Client: The target is a DUF1330 domain-containing protein from Pseudomonadota, and the binder is a nanobody.
Target sequence: MAYLSVLAVTPTSEDWIPDYIGPANRLVAQYGGKYLARTSSHEQLEGPKDDAALRIVIEWPSKEAAVRFMNDPDYMPHLQARAEGSRSFHFLIEGKDDLA
Starting nanobody, our first template: QVQLQESGGGLVQAGGSLRLSCAASGGDFRILVAAWFRQAPGKAREFAAGILASSGVTDYEDSVKGRFTISRDNAKNTMYLQMNSLKPEDTAVYYCAAYIQYYDESLGYPRQRIYWGKGTQVTVSS

Folding the sequences together gives this model.
């Protein structure tokens, strides 16, 4: 049962970004996560204007994996750096279709 | 600013139970992700249990799974750790941590930050 982290990130400072990428890649992989998207290449097709510099989709093998990632003590300093240096939104959603 | 305060620690016999609380206070905020960590004497601080505040999704370190239950009361800004079937190996200082959203008036939009409590001692005697 897959879960998806869906993020929109707009940096407000950039000094943290080079130090963030490596640990993020490693720790996402450590918990079985996979970046399906991490890109500035996105378009808003409908709705009120909702800008972001970057949109990210991470696939997790379980909801517990996402919880462990968010609480990993090696990730937490990097999470704090991103939180301080960006305007970020993050949803965790189940990869299923409730209306099928 | 936001502060986390643990309570409920103490001395308990092996096989016993304790319930830890972590109350968040200090302004207008929302807890997003919360967890309990523990640090035994001479060891690194380690994850024990975590919860997503909105959905209640949880996860546990293997050594406590089935014995510990993390929960939260969003209205009280408090999370809990119910600890059953305690073992001497569970002896540690227990810390709560939370990823908290607050409104930054100087920036005019929400910000997030990780906060840590000061810890509460749990001692399990044989």
């Amino acid at each position: 049962m897959a879960y998806l982290s869906v993020l929109a990130v707009t940096p407000t400072s950039e000094d943290w970004i080079p130090d963030y990428i490596g640990p993020a890649n490693r720790l996402v992989a450590q918990y079985g996560g996979k970046y399906l998207a991490r890109t500035s290449s996105h378009e808003q097709l409908e709705g009120p204007k909702d800008d972001a510099a970057l949109r990210i989709v991470i696939e997790w093998p379980s909801k517990e994996a996402a919880v462990r990632f968010m609480n990993d003590p090696d990730y937490m300093p990097h999470l704090q750096a991103r939180a301080e240096g960006s305007r970020s939104f993050h949803f965790l959603i189940e990869g299923k279709d409730d209306l099928a | 600013q936001v502060q986390l305060q643990e309570s409920g620690g103490g001395l308990v016999q092996a096989g016993g139970s304790l319930r830890l609380s972590c109350a968040a206070s200090g302004g207008d905020f929302r807890i997003l992700v919360a967890a309990w960590f523990r640090q035994a004497p001479g060891k690194a601080r380690e994850f024990a249990a975590g919860i997503l505040a909105s959905s209640g999704v949880t996860d546990y370190e293997d050594s406590v799974k089935g014995r510990f239950t993390i929960s939260r009361d969003n209205a009280k800004n408090t999370m809990y750790l119910q600890m059953n079937s305690l073992k001497p190996e569970d002896t540690a200082v227990y810390y709560c941590a939370a990823y908290i959203q607050y409104y930054d008036e100087s920036l005019g939009y929400p910000r997030q930050r990780i906060y840590w409590g000061k810890g509460t001692q749990v001692t399990v005697s044989s």
Every structure and every effect discussed here is computed; nobody has measured binding. The first mutant joins V33→N in CDR1 with V57→T in CDR2. What happens?

Consultant: The pair is predicted to strengthen binding, so both swaps go into the template. V33 packs against target M70, while N33 only grazes target N71. V57 rests on target K63 and V67; T57 gives up V67 but hydrogen-bonds to K63. The backbone of the binder's Y60 also gains a hydrogen bond to target R68. Threonine's hydroxyl probably suits a charged lysine better than valine does, though the two swaps share the credit.

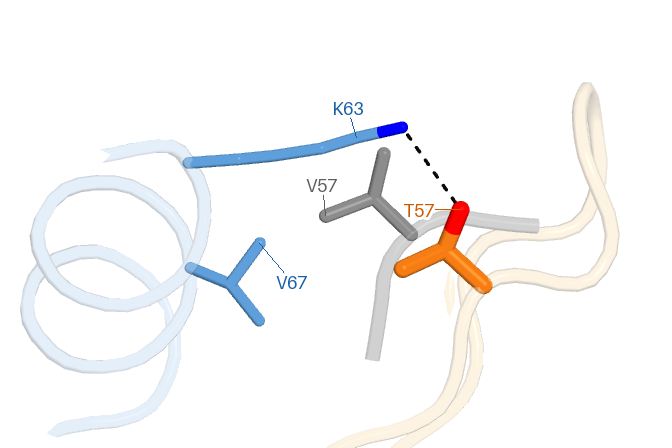
Close-up of V57→T, with the old side chain in gray, the new one in orange and target residues K63 and V67 in blue. Each close-up shows one of several predicted models, with close polar atoms joined by dashes; the text goes by what most predictions agree on, which may be fewer bonds.

Client: Next, two CDR3 swaps on that template: L107→R + Y109→F.

Consultant: This mutant is predicted to weaken binding severely, and the template stands. L107 has no lasting contact with the target, whereas Y109 lies against target R87. With both changed, the model no longer settles on a trustworthy pose, so there are no new contacts to compare. Nothing here says which swap matters.

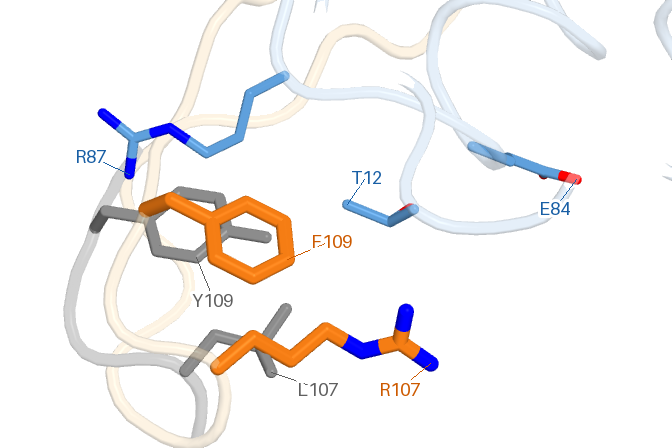
Close-up of L107→R and Y109→F laid onto the earlier design's pose, with target residues T12, E84 and R87.

Client: Now a triple: D59→N in CDR2, plus S106→E and Q112→D in CDR3.

Consultant: Binding is predicted to strengthen, and all three swaps are carried forward. D59 packs on target E64 and R68 and forms a salt bridge with R68; N59 packs on target V67 instead. E106, like S106, makes no steady contact, and D112 grazes target A83 and S88 just as Q112 does. Y60's backbone bond to R68 and Y99's packing on target M70 also disappear. A gain despite lost contacts is surprising. Perhaps removing a negative charge from beside the acidic E64 helps, but the swaps aren't separated.

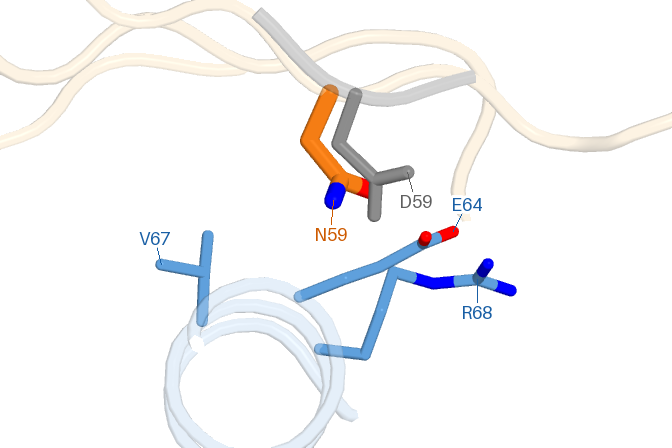
Close-up of D59→N with target residues E64, V67 and R68.

Client: With N59, E106 and D112 now in the template, try Y109→F + R113→K, both in CDR3.

Consultant: That mutant is predicted to weaken binding, so neither swap is kept. F109 still packs on target R87, as Y109 does. R113 holds a salt bridge with target E84, but K113 merely brushes E84 and Q80. R111 gains packing on E84, while N33 loses a hydrogen bond to target N71. Keeping the positive charge at 113 seems not to be enough if the salt bridge goes, though two swaps are in play.

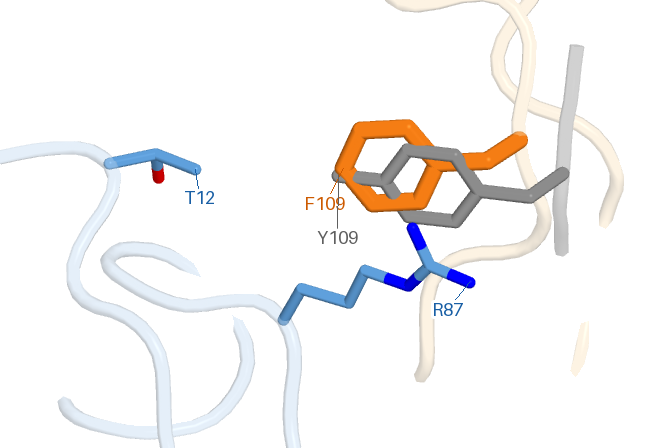
Close-up of Y109→F with target residues T12 and R87.

Client: What about three neighbours in CDR3: D112→P + R113→I + I114→W?

Consultant: Together they are predicted to weaken binding by a large margin, and the template is unchanged. In it, D112 makes only slight contact with the target, R113 pairs with E84, and I114 packs on target M76, L79 and Q80 while its backbone hydrogen-bonds to Q80. The mutant has no dependable pose. Isoleucine at 113 has no charge to offer E84, a likely part of the loss, but the trial can't divide the blame.

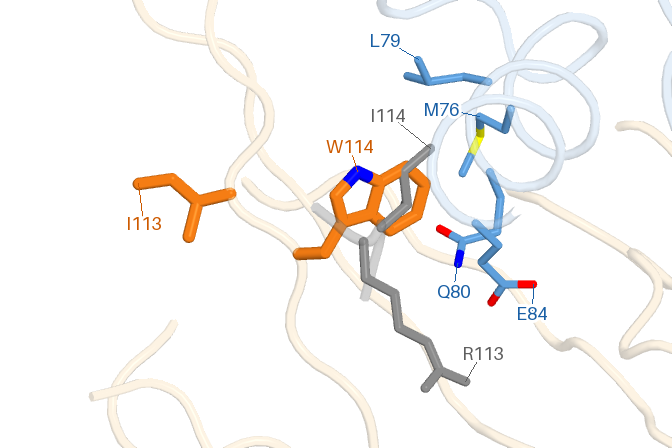
Close-up of R113→I and I114→W with target residues M76, L79, Q80 and E84.

Client: Take Y109→F by itself, then.

Consultant: Alone, it is predicted to leave binding about unchanged, and the template keeps its tyrosine. Y109 packs on target R87; F109 shows no steady contact in this model. The two side chains differ only by a hydroxyl, so that group probably contributes little. This also shifts suspicion for the earlier Y109→F + R113→K loss towards the lysine.

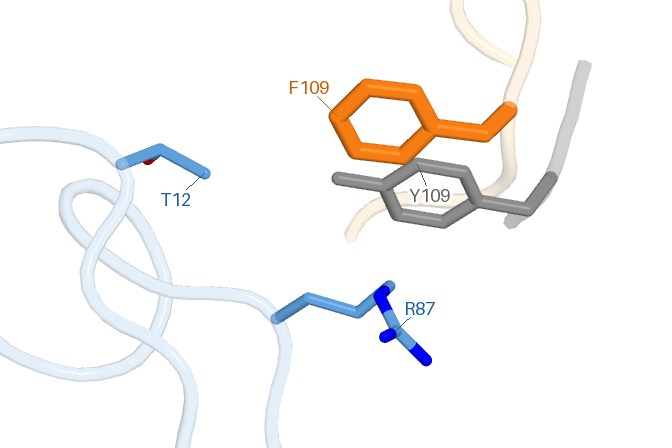
Close-up of Y109→F with target residues T12 and R87.

Client: Now N33→Q in CDR1, with S55→E and N59→G in CDR2.

Consultant: This triple is predicted to weaken binding greatly, and none of it is kept. Q33 packs on target M70 but loses N33's hydrogen bond to N71. E55 drops the light touch S55 has on target K63, and G59 only skims E64 and V67 where N59 packs on V67. New polar links do form: Y60's backbone to E64, D62 to R68, and K65 to E64. They don't rescue the prediction, and the contacts don't show which swap costs most.

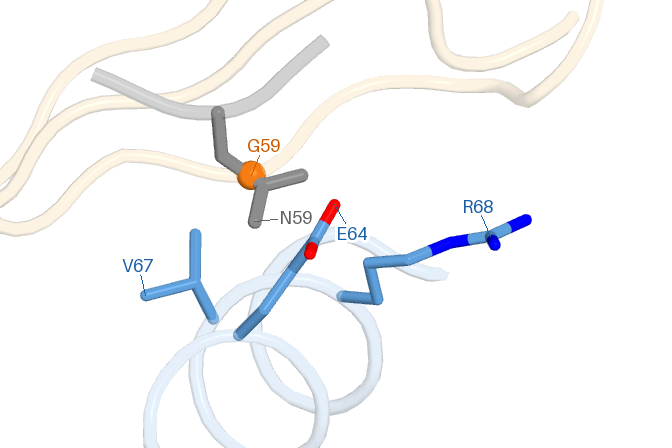
Close-up of N59→G with target residues E64, V67 and R68.

Client: And N59→G + Y99→P, which pairs CDR2 with CDR3?

Consultant: Binding is predicted to weaken sharply, so the template holds. There, N59 packs on target V67 and Y99 on target L79. The mutant's pose can't be relied on, so its own contacts stay unknown. Proline has no aromatic ring to lay on L79, which may matter, but glycine changes at the same time.

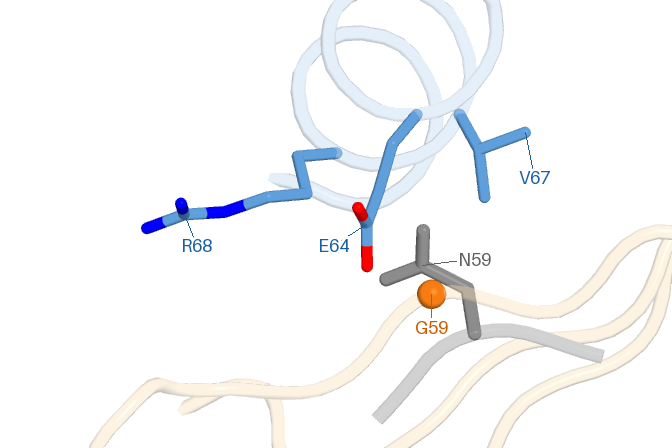
Close-up of N59→G with target residues E64, V67 and R68.

Client: Next, L52→E in CDR2 with R113→L in CDR3.

Consultant: A large loss of binding is predicted, and both swaps are dropped. L52 packs on target V67, and R113 forms the salt bridge with E84. No reliable pose survives the double change. Glutamate puts a charge where a greasy side chain meets valine, and leucine removes one that faces an acid; either could hurt.

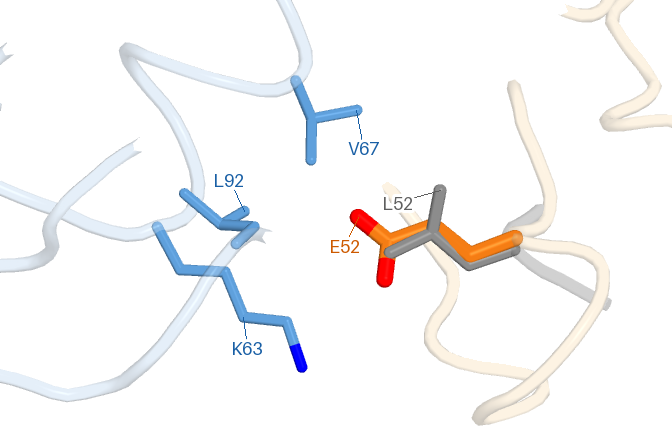
Close-up of L52→E laid onto the earlier design's pose, with target residues K63, V67 and L92.

Client: Three larger side chains, then: N33→H + A35→Y in CDR1 and D112→F in CDR3.

Consultant: They are predicted to weaken binding heavily, leaving the template as it was. N33 hydrogen-bonds to target N71, A35 just touches that same residue, and D112 has its slight contact with A83 and S88. The mutant yields no pose worth interpreting. Tyrosine is far bulkier than alanine and may not fit at 35, but that remains a guess with three swaps together.

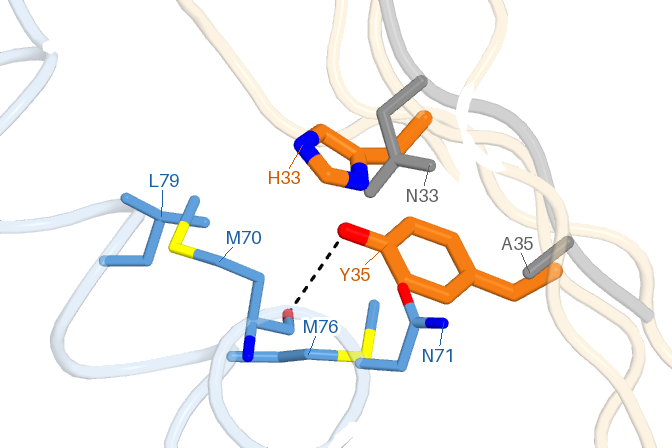
Close-up of N33→H and A35→Y with target residues M70, N71, M76 and L79.

Client: Something milder at 52: L52→I, with A97→T and R113→I in CDR3.

Consultant: Even so, the mutant is predicted to weaken binding by a wide margin and is not adopted. I52 only grazes target V67, where L52 packs firmly. T97 touches target M76 as lightly as A97 does. I113 has no steady contact, so the salt bridge to E84 is gone, along with N33's bond to N71. The missing charge at 113 is a reasonable suspect, but the effect of L52→I can't be separated from it.

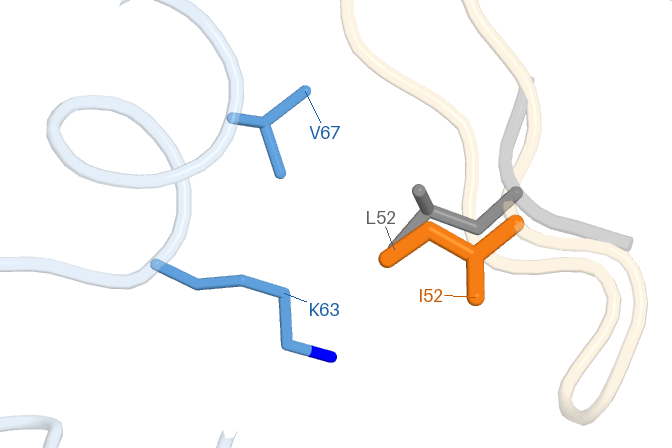
Close-up of L52→I with target residues K63 and V67.

Client: What does N59→G do alone?

Consultant: On its own it is predicted to weaken binding, though not as drastically as the mutants that contained it, and N59 stays. Packing on target V67 shrinks to a light touch. A35 now packs on N71 and D62 forms a salt bridge with R68, yet these gains don't compensate. Glycine has no side chain to cover V67, the likely reason.

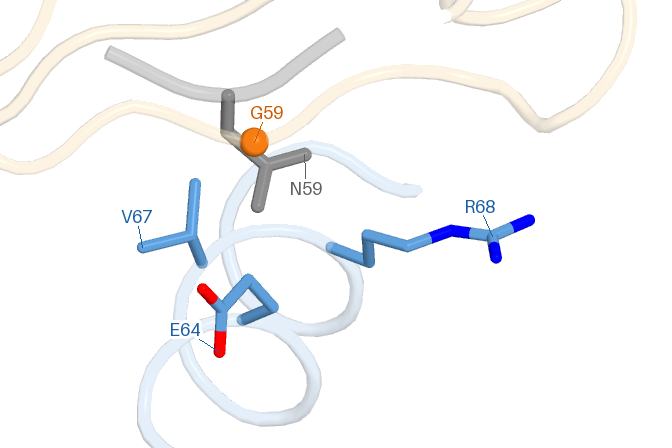
Close-up of N59→G with target residues E64, V67 and R68.

Client: Now S55→Y in CDR2 with Y99→R and Y109→N in CDR3.

Consultant: This one is predicted to weaken binding severely, and the template carries on. S55 barely meets target K63, Y99 packs on target L79, and Y109 packs on target R87. The model finds no convincing pose for the mutant. A charged arginine is probably a poor partner for the greasy L79, but the other two swaps may share the fault.

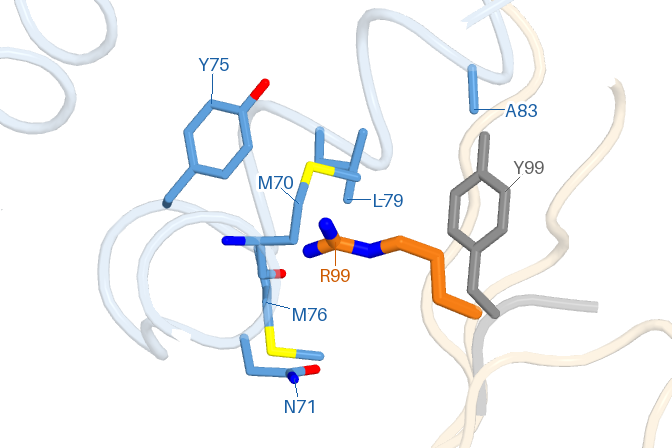
Close-up of Y99→R laid onto the earlier design's pose, with target residues M70, N71, Y75, M76, L79 and A83.

Client: A35→G in CDR1 plus Y109→R in CDR3?

Consultant: Another large predicted loss of binding, so neither is retained. A35 has only a faint contact with target N71, while Y109 packs on R87. The mutant's placement on the target is too uncertain to read. Arginine gives up the aromatic ring that phenylalanine keeps at 109, which might explain part of the drop; glycine at 35 is untested alone.

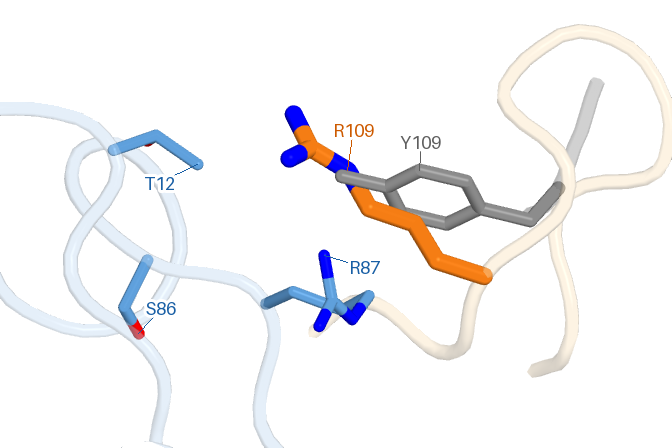
Close-up of Y109→R with target residues T12, S86 and R87.

Client: Try valine at two CDR3 positions: Y109→V + I114→V.

Consultant: The pair is predicted to weaken binding, and the template remains. V109 has no steady contact, so packing on target R87 is lost. V114 still packs on L79 and Q80 but loses M76 and the backbone hydrogen bond to Q80. Y99 gains packing on target A83, and N33 loses its bond to N71. Valine is smaller than either original residue, so reduced coverage is a plausible cause.

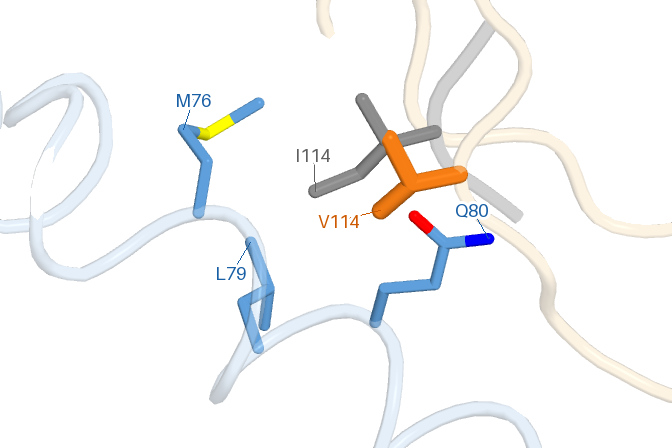
Close-up of I114→V with target residues M76, L79 and Q80.

Client: Back to CDR2 for a single swap, N59→T.

Consultant: It is predicted to strengthen binding, and T59 enters the template. N59 packs on target V67 alone; T59 packs on E64, V67 and R68. Threonine carries both a methyl and a hydroxyl, which probably suits a spot where a greasy residue sits between charged ones. As the only change, it earns the credit itself.

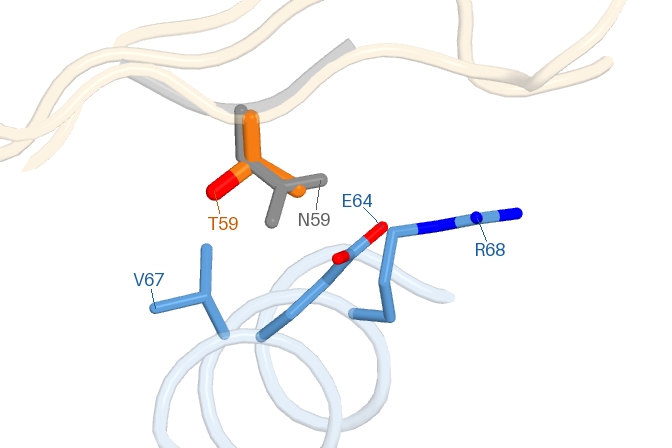
Close-up of N59→T with target residues E64, V67 and R68.

Client: And L107→R, this time without a partner?

Consultant: Binding is predicted to stay about the same, so L107 is kept. Where leucine has no steady contact, R107 hydrogen-bonds to the backbone of target A83, E84 and S86, and R113 adds packing on Q80. The contacts don't explain why these additions bring no gain. Nor do they explain the early collapse of L107→R + Y109→F, since each swap alone is about neutral on a later template.

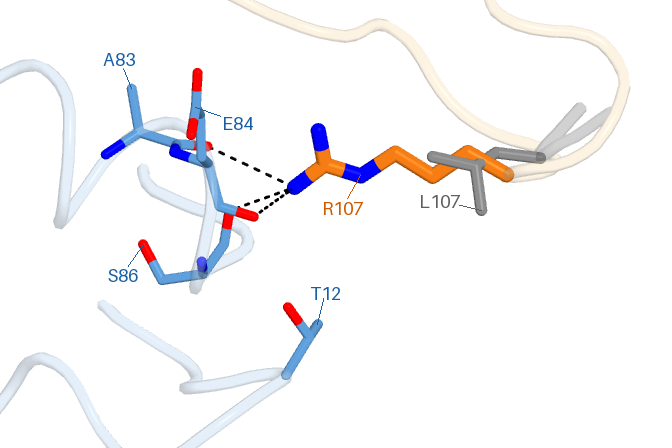
Close-up of L107→R with target residues T12, A83, E84 and S86.

Client: Y99→F + Y109→D, both in CDR3?

Consultant: The mutant is predicted to weaken binding greatly, and the template stays put. Y99 packs on L79 and Y109 on R87 before the change; afterwards no pose is credible. An acid facing R87 might look attractive, but it brings no predicted benefit here. Like the other poor choices at 109, aspartate lacks the ring, though Y99→F may also contribute.

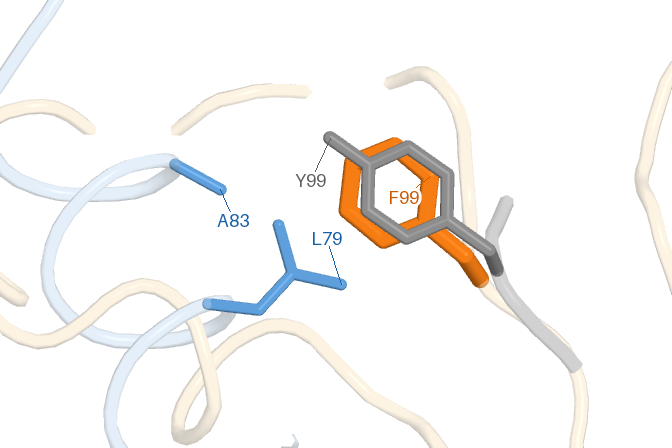
Close-up of Y99→F laid onto the earlier design's pose, with target residues L79 and A83.

Client: So which design finishes best?

Consultant: The template with N33, T57, T59, E106 and D112, which is predicted to bind far more strongly than the starting nanobody.
Final nanobody: QVQLQESGGGLVQAGGSLRLSCAASGGDFRILNAAWFRQAPGKAREFAAGILASSGTTTYEDSVKGRFTISRDNAKNTMYLQMNSLKPEDTAVYYCAAYIQYYDEELGYPRDRIYWGKGTQVTVSS

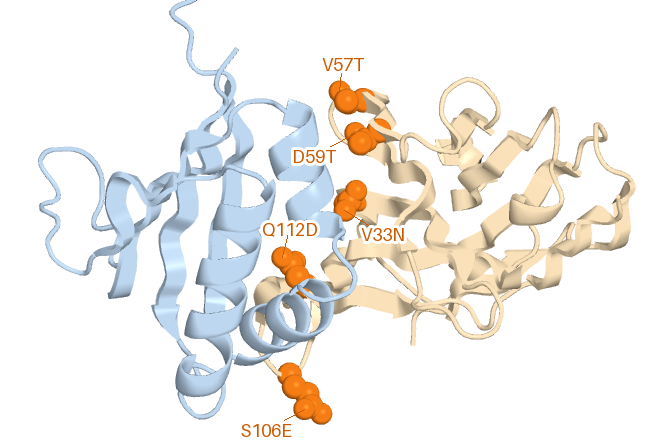
The whole final complex, with the target in pale blue, the binder in pale orange and the side chains that differ from the start as orange spheres.

Client: What does this target want from a binder?

Consultant: The predictions favor a CDR2 that mixes greasy and small polar side chains. L52 covers target V67, and both mutants that replace it lose heavily, though always alongside a change at R113. T57 hydrogen-bonds to K63. Position 59 is the clearest lesson: threonine beats asparagine, and asparagine beats glycine, each in a single swap.

In CDR3, keep arginine at 113 to pair with E84. Every mutant lacking it is predicted to be worse, even with lysine, though it was never changed alone. Keep I114 over M76, L79 and Q80; tryptophan and valine both appear only in losing combinations. Y99 on L79 looks best left aromatic and uncharged, but even phenylalanine is unproven there. At 109, tyrosine and phenylalanine are about equal, while valine, asparagine, arginine and aspartate occur only in weaker mutants.

Avoid opening a gap beside V67, removing the positive charge that faces E84, or trusting a new hydrogen bond to guarantee a gain: R107 makes several without one. Leave A35 alone too, since both tyrosine and glycine there came with large predicted losses, although other swaps were present each time.